# An antibody Fv against a helix and strand site on FAD:protein FMN transferase

A site built from a helix, a strand and their flanking loops poses a mixed chemical problem: a binder must cover nonpolar side chains while accommodating charged residues and exposed backbone groups. The target here was FAD:protein FMN transferase from Myxococcota, possibly a single domain of it.

Target sequence: MAAAAPLPPRIRRTLELVYGVPGVTAARVWQWHNCVAVGVRPSSACAPAELLGRVEAAVSGLREADETWDFGLLDA

Starting Fv: VH: EVQLVQSGAEVKKPGSSVKVSCKASGGTFSDSAFSWVRQAPGQGLEWMGGISPMLDTINYAQKFQGRVTITADESTSTAYMELSSLRSEDTAVYYCARRTYDEDNGMFTKPSWGQGTLVTVSS VL: NFMLTQPHSVSESPGKTVTISCTRSSGNIGYTNVYWYQQRPGSAPTTVIYRNDQRPSGVPDRFSGSIDSSSNSASLTISGLKTEDEADYYCQSDDSGIFTGVFGGGTKLTVL

This is the structural model for those sequences.
Amino acid sequence: MAAAAPLPPRIRRTLELVYGVPGVTAARVWQWHNCVAVGVRPSSACAPAELLGRVEAAVSGLREADETWDFGLLDA
Amino acid sequence: EVQLVQSGAEVKKPGSSVKVSCKASGGTFSDSAFSWVRQAPGQGLEWMGGISPMLDTINYAQKFQGRVTITADESTSTAYMELSSLRSEDTAVYYCARRTYDEDNGMFTKPSWGQGTLVTVSS
Amino acid sequence: NFMLTQPHSVSESPGKTVTISCTRSSGNIGYTNVYWYQQRPGSAPTTVIYRNDQRPSGVPDRFSGSIDSSSNSASLTISGLKTEDEADYYCQSDDSGIFTGVFGGGTKLTVL
């Protein structure tokens, strides 16, 4: 049995903050150059737009100069 | 497949401490979240605390704050729970439970439970 | 801090449907992750529902979970009851998303 490789530190840190937002049931983060994309799946009780706003707020402290951060929904 | 194997039953005297281990196989240890839950005879499940290497956090239930210490050793893939100043009411089965992040679908796995460790506190 | 309230016991006949409720005292349950555990006497708990309504592999599709934000409750529904379903059932609501949180008091299901 082979062990999976650990997530890169910045992706891990971003996921930690995203999963701390109530209503997030799944989350993925992609990073390349100066771009970060965050995808989340809301619980059935959450309004998606409100959740995305809270997710963006939760990770705002990680944002570096000249970065583009995109937030969206994962497919169900 | 994730497997959790806990250390064996213990008999302890009041005022002493116990340290229960939970060895994990399968998955990536650093992407896991562990909880410790106990069940006194004839009673329900009671959450004691948990450790998330992914969030770099440790959380304790208020009832156990100051008496419980939860740690993890990545090199041996083992989580630990130590309960100090034992009393007779601490007699219980102690369980560990684990979830692991699956980056393919962005979800944590279902909780997997260890087999339980009976700790008996008697004089 | 919050509490999860479950009925102490429920019973129903084989082949019928039972619903076990789990009501949260404060905070919106819809923003949490709810788990349901089955425990037979002398055994460790097993997960029958995770993340509100997800069924693990090997759990029959007659088990389902749901959330009702208006009553601030979660429900475990078991249809086509079998005698093997007789067990204790616990709900858990997890605010952190990392498997930390409060358990309900448990419900003894009797299949008559």

All structures and changes in binding were computed rather than measured. Binder residues carry H: for the heavy chain or L: for the light chain, and target residues have no prefix. Numbering is sequential along each chain. Each mutant was made from, and compared with, the current lead, meaning the best design at that point.

## CDR-H2 at the helix and CDR-H3 at the strand

H:D56Y replaced a CDR-H2 aspartate that only grazed Glu16 on the target helix. Predicted affinity was similar to that of the starting design, which remained the lead. The tyrosine lay against Arg12 and hydrogen-bonded to it, while H:Met107 lost its packing on Arg41, so gain and loss may have cancelled.

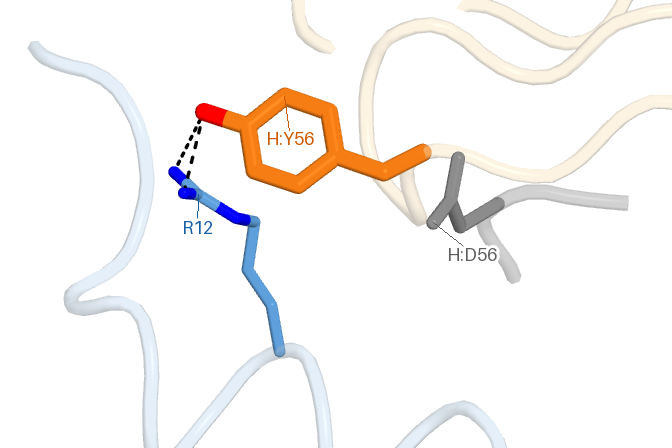
H:D56Y beside Arg12, with the old side chain in gray, the new one in orange and the target in blue. Dashes in these pictures mark polar contacts in a single prediction; the text follows the consensus of the predictions, so the two can differ.

H:G106T altered a CDR-H3 glycine whose backbone hydrogen-bonded to Tyr19 and to the backbone of strand residue Ala27. Relative to the current lead, the mutation sharply lowered predicted affinity. No reliable pose emerged, perhaps because a branched side chain could not fit where the two backbones met.

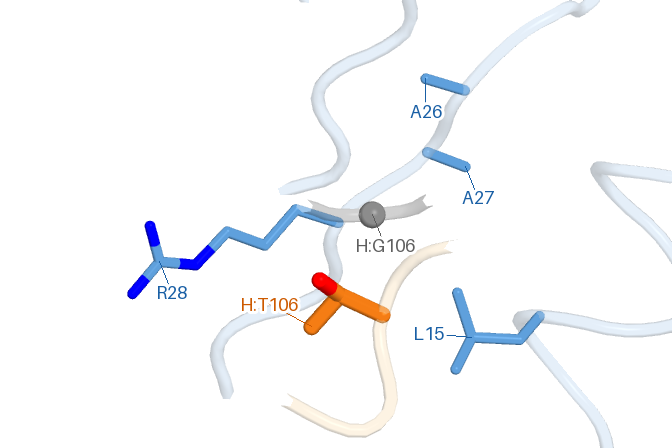
H:G106T with Leu15, Ala26, Ala27 and Arg28.

H:D56H put histidine in place of the aspartate near Glu16. The mutant was predicted to bind on par with the current lead and was not kept. Like tyrosine, histidine rested against Arg12, suggesting that a ring at this position added little overall.

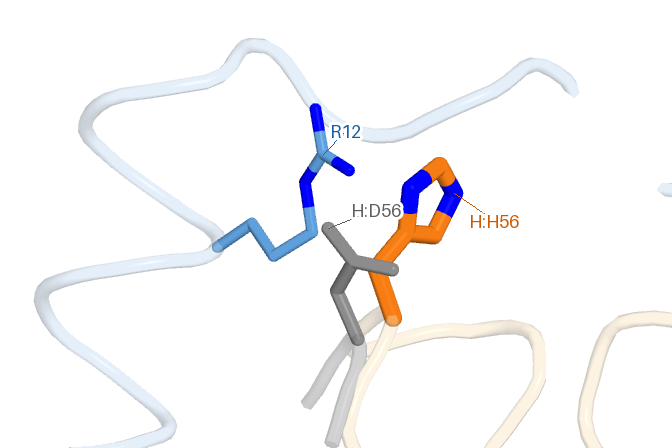
H:D56H beside Arg12, with the old binder superposed on the new pose.

H:G106P exchanged the glycine bonded to Tyr19 and Ala27 for proline. Under this mutation, the modelled interface became far weaker, and the binder could not be placed with confidence. Proline lacks an amide hydrogen and restricts backbone angles, either of which could have disrupted pairing with the strand.

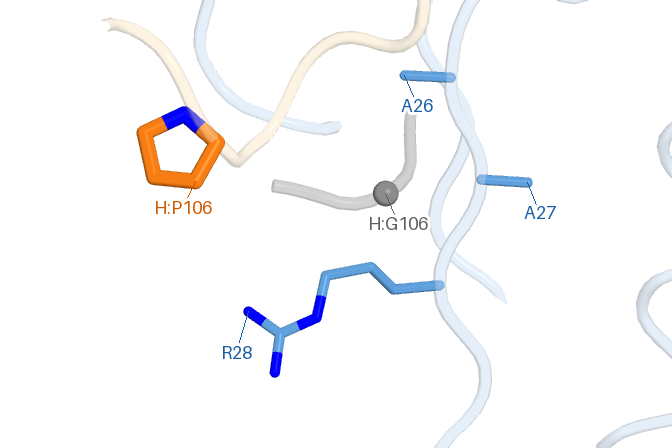
H:G106P superposed on the earlier design's pose, with Ala26, Ala27 and Arg28.

H:G106L gave the same strand-bonded position a larger, flexible hydrocarbon side chain. With it, the binder was predicted to grip the target far worse. Its pose was again uncertain, which pointed to a need for glycine's small size or backbone freedom.

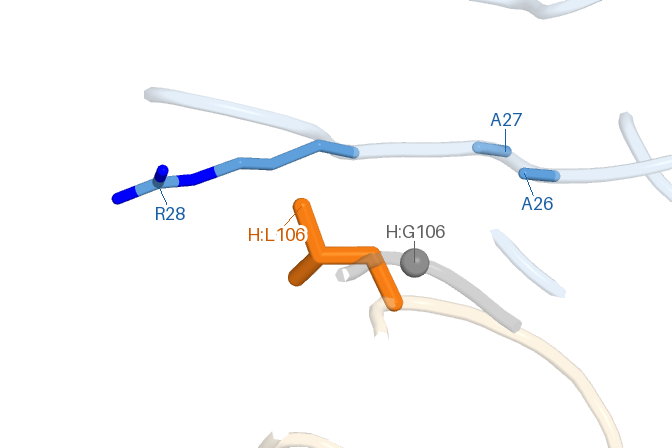
H:G106L with Ala26, Ala27 and Arg28.

## The light chain, CDR-H3 and CDR-H1

L:T32Y changed a CDR-L1 threonine that had no persistent target contact. Predicted affinity was higher, and this mutant became the current lead. The tyrosine packed against Pro22, and H:Leu55 gained contact with Arg12. Aromatic rings pair well with proline, and the longer side chain probably reached a surface that threonine could not.

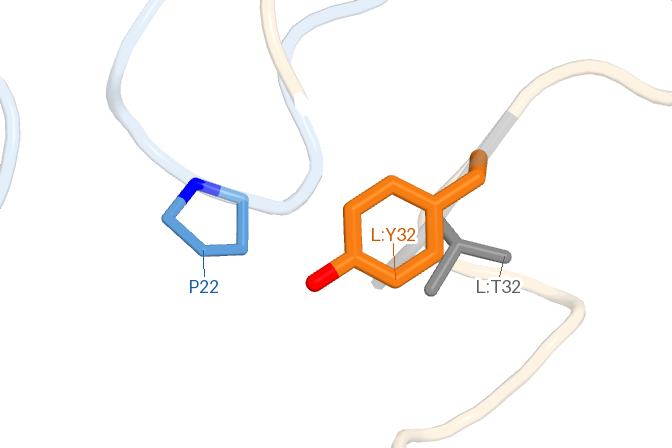
L:T32Y beside Pro22.

H:Y101L and L:I98T were introduced together. In CDR-H3, H:Tyr101 had lain against Leu7 and Leu15 and hydrogen-bonded to the Ala27 backbone, while L:Ile98 in CDR-L3 had packed against Tyr19. With the current lead as baseline, the pair greatly lowered predicted affinity, and no dependable pose was found. Losing the tyrosine's ring and hydroxyl or the isoleucine's nonpolar bulk could each have contributed, but this mutant did not separate them.

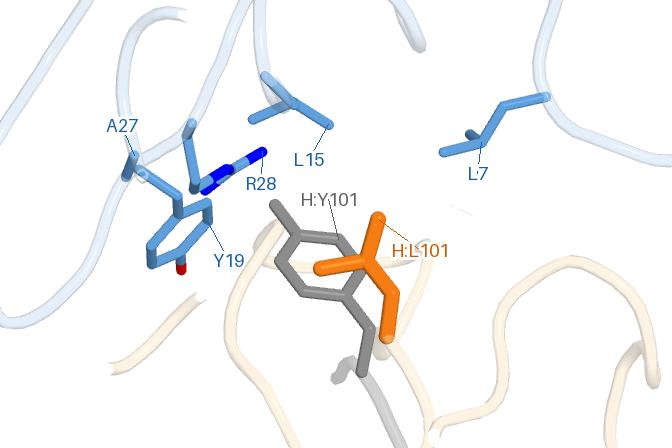
H:Y101L with Leu7, Leu15, Tyr19, Ala27 and Arg28.

H:D31N neutralized a CDR-H1 aspartate that made no consistent contact. The mutant was predicted to bind more tightly and was adopted as the lead. The asparagine only brushed Ala4 and Leu7, so any benefit may have come from removing a charge beside this nonpolar loop.

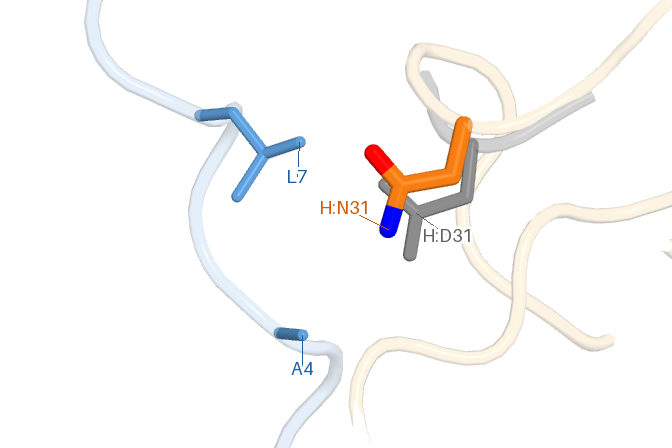
H:D31N near Ala4 and Leu7.

## The strand margin, CDR-H2 and CDR-L1

H:N105M replaced a CDR-H3 asparagine in light contact with Ala26, Arg28 and Leu74. The predicted interface became weaker, and asparagine was retained. Methionine kept only a glancing contact with Ala26, and a new salt bridge between H:Asp56 and Arg12 evidently did not compensate. A small polar residue may have suited this margin better.

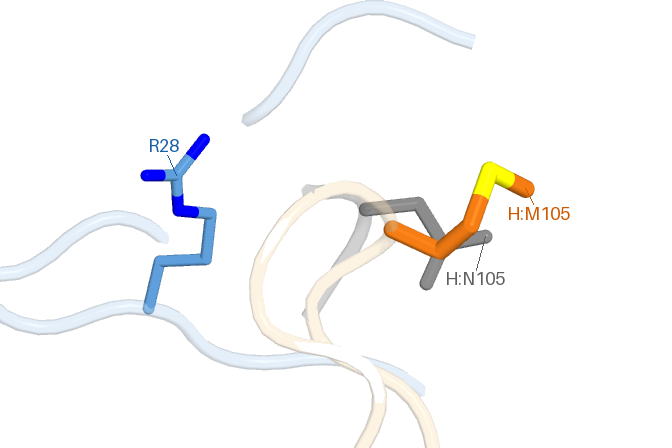
H:N105M near Arg28.

H:M54V and L:Y31L were combined in one mutant. H:Met54 in CDR-H2 had skimmed Leu7, Arg12 and Leu15, while L:Tyr31 in CDR-L1 had packed against Pro22, Gly23, Ala45 and Cys46 and shared a backbone hydrogen bond with Gly23. With both mutations, the binder was predicted to grip better, and both were carried forward. Valine still grazed Leu7 and Arg12, and leucine kept all the tyrosine's contacts except Cys46. The contacts did not explain the gain, and neither mutation could be credited alone.

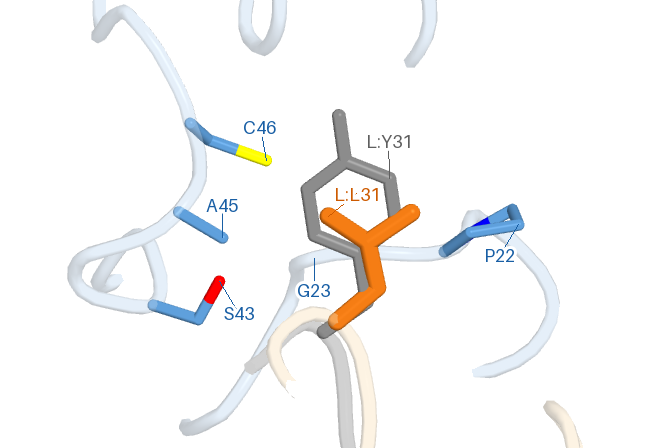
L:Y31L with Pro22, Gly23, Ser43, Ala45 and Cys46.

H:N105L substituted the asparagine that now lay loosely against Ala26, Arg28, Arg41 and Leu74. Predicted affinity was lower than that of the current lead. Leucine brushed Ala26 and Leu74 but neither arginine. As with methionine, a nonpolar side chain seemed a poor substitute for an amide near these charged residues.

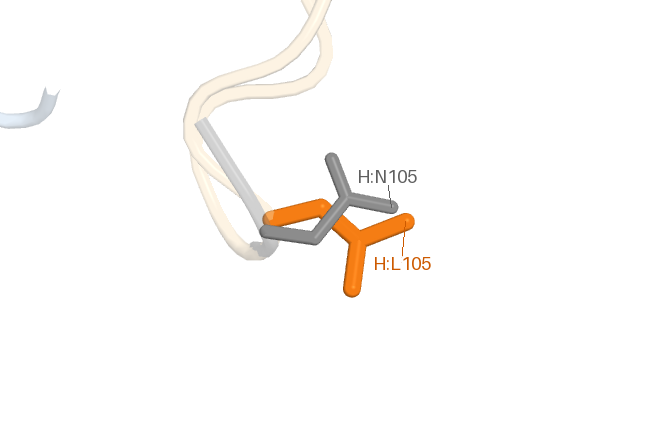
Close-up of H:N105L.

## CDR-H3 between helix and strand

H:G106L was made again, this time in the updated lead, where the glycine still bonded to Tyr19 and Ala27. Against this baseline, it lowered predicted affinity severely and gave no trustworthy pose. Gains elsewhere had apparently not relaxed the constraint at this position.

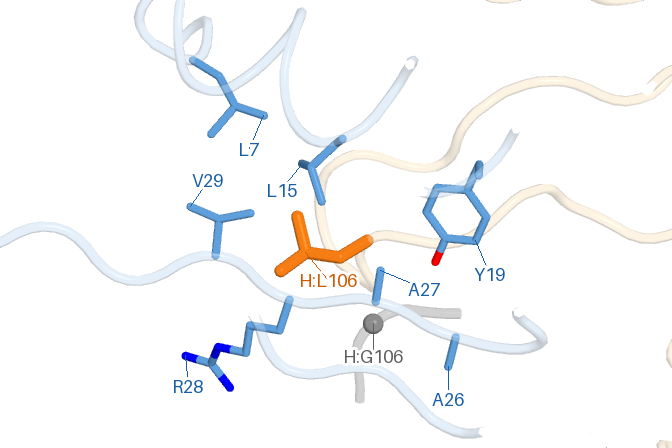
H:G106L with Leu7, Leu15, Tyr19 and Ala26 through Val29.

H:Y101F removed only the hydroxyl from the tyrosine that contacted Leu7, Leu15 and the Ala27 backbone. The mutant was predicted to bind far more loosely than the current lead. Phenylalanine kept both leucine contacts and added Tyr19, but the bond to Ala27 was gone. Elsewhere, a hydrogen bond to the Ala4 backbone passed from H:Ser30 to H:Thr28. The likeliest reading was that ring packing could not replace a hydroxyl that satisfied the strand backbone.

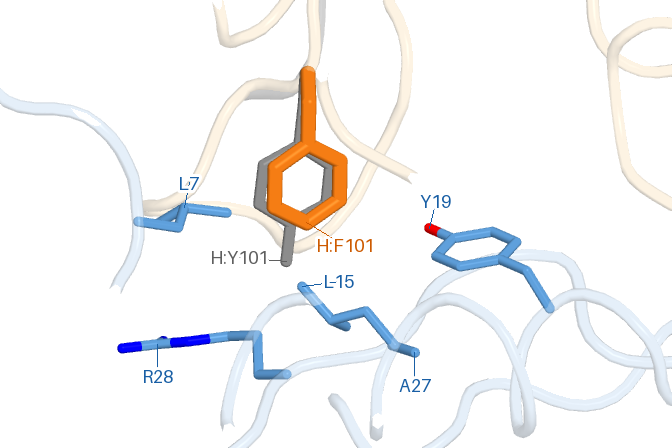
H:Y101F with Leu7, Leu15, Tyr19, Ala27 and Arg28.

H:Y101D exchanged the same tyrosine, which linked the two leucines to Ala27, for aspartate. Under this mutation, the modelled interface became much weaker, with no reliable binding geometry. A short, charged side chain would probably forfeit the packing and be costly to bury beside leucines.

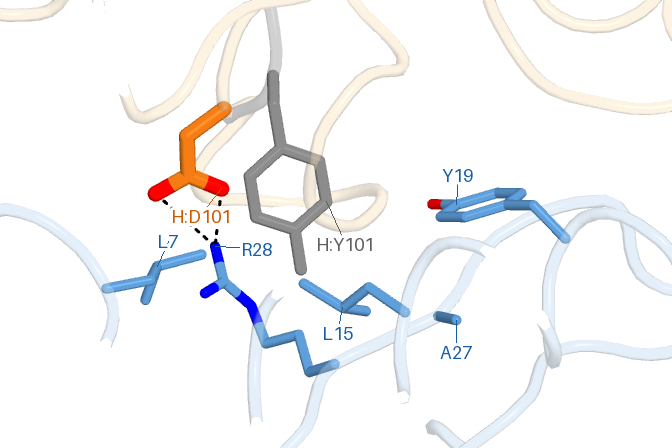
H:Y101D with Leu7, Leu15, Tyr19, Ala27 and Arg28.

## The CDR-H2 tip and the CDR-H3 backbone

H:P53L replaced a CDR-H2 proline whose backbone accepted a hydrogen bond from Arg12. With leucine, the binder was predicted to hold the target better, and it became the current lead. Leucine made only marginal contact with Arg12, and both that hydrogen bond and the one from H:Ser30 to Ala4 were lost. The contacts therefore did not account for the result, although removing proline may have let the loop settle more favorably.

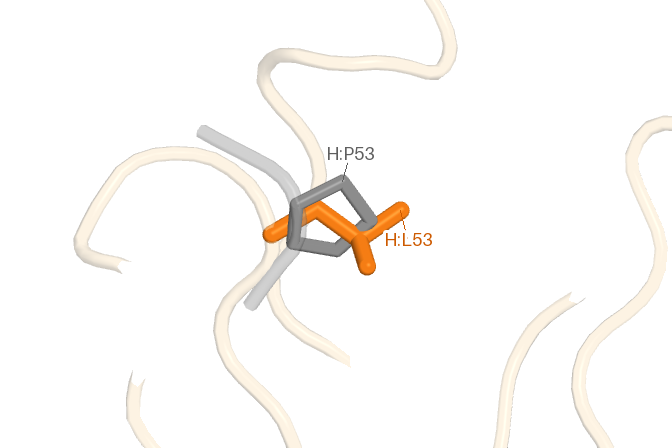
Close-up of H:P53L.

H:G106I placed isoleucine at the glycine bonded to Tyr19 and Ala27. Predicted affinity was far lower than that of the current lead. No pose could be assigned confidently, consistent with the crowding or backbone restriction inferred for threonine, proline and leucine.

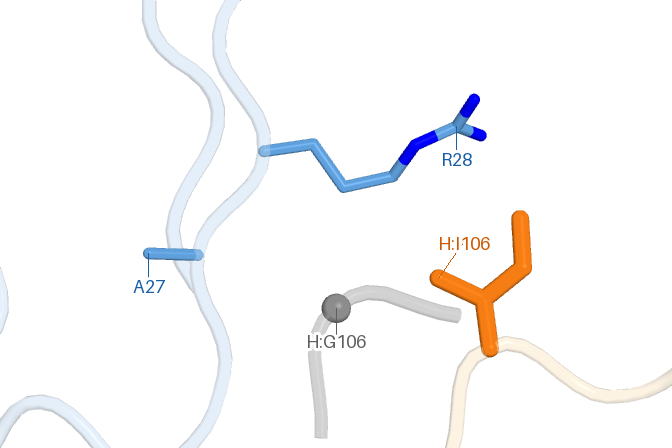
H:G106I superposed on the earlier design's pose, with Ala27 and Arg28.

H:L55F enlarged a CDR-H2 leucine that rested on helix residues Leu15, Glu16 and Tyr19. The mutation left predicted affinity near baseline and was not retained. Phenylalanine covered the same residues, while H:Tyr101 gained contact with Tyr19 and H:Thr57 lost contact with Glu16. This helix face appeared to accept either hydrophobic side chain.

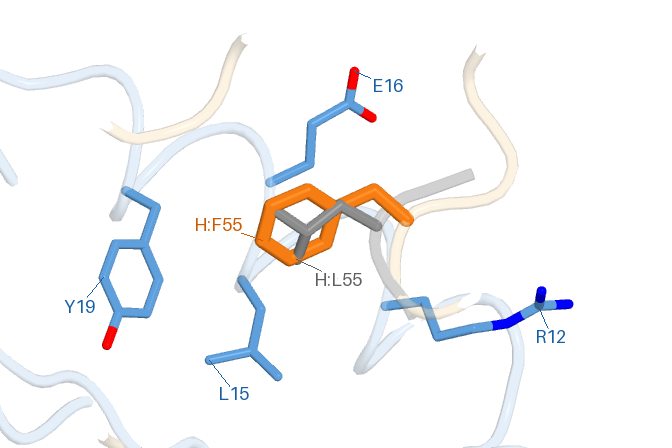
H:L55F with Arg12, Leu15, Glu16 and Tyr19.

## The whole interface

The best design carried H:D31N, H:P53L, H:M54V, L:Y31L and L:T32Y. Its interface was modelled with confidence, and its predicted binding ranked far above that of the start.

Final Fv: VH: EVQLVQSGAEVKKPGSSVKVSCKASGGTFSNSAFSWVRQAPGQGLEWMGGISLVLDTINYAQKFQGRVTITADESTSTAYMELSSLRSEDTAVYYCARRTYDEDNGMFTKPSWGQGTLVTVSS VL: NFMLTQPHSVSESPGKTVTISCTRSSGNIGLYNVYWYQQRPGSAPTTVIYRNDQRPSGVPDRFSGSIDSSSNSASLTISGLKTEDEADYYCQSDDSGIFTGVFGGGTKLTVL

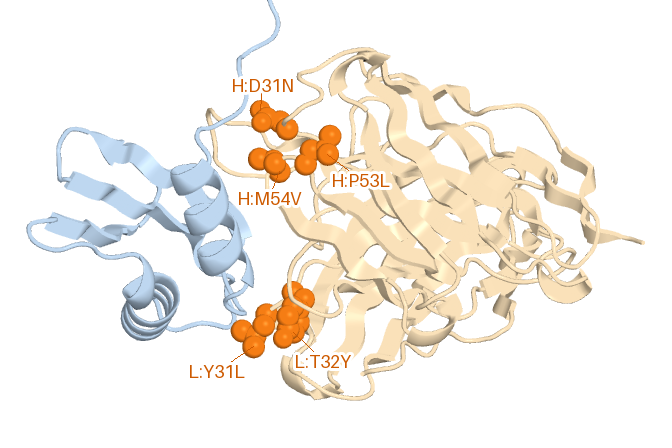
The final complex, with the target in pale blue, the binder in pale orange and side chains that differ from the start as orange spheres.

Above all, the predictions favored a CDR-H3 that hydrogen-bonded to the Ala27 backbone through both H:Gly106 and H:Tyr101, with the tyrosine ring against Leu7 and Leu15. Nearby, the backbones of H:Glu103 and H:Asp104 bonded to Arg28, and H:Met107 lay on Ala26 and Arg41, although these positions were not varied. Hydrophobic side chains at H:55, H:108 and L:98 gathered around Tyr19, with leucine and phenylalanine about equal at H:55.

Around this core, the predictions favored tyrosine at L:32 against Pro22, neutral asparagine at H:31, leucine over proline at H:53, and H:Val54 together with L:Leu31. Rings at H:56 brought no clear benefit. The changes to avoid, according to the predictions, were methionine or leucine in place of H:Asn105 and, most strongly, any tested replacement of H:Gly106 or H:Tyr101, even one that removed only the hydroxyl.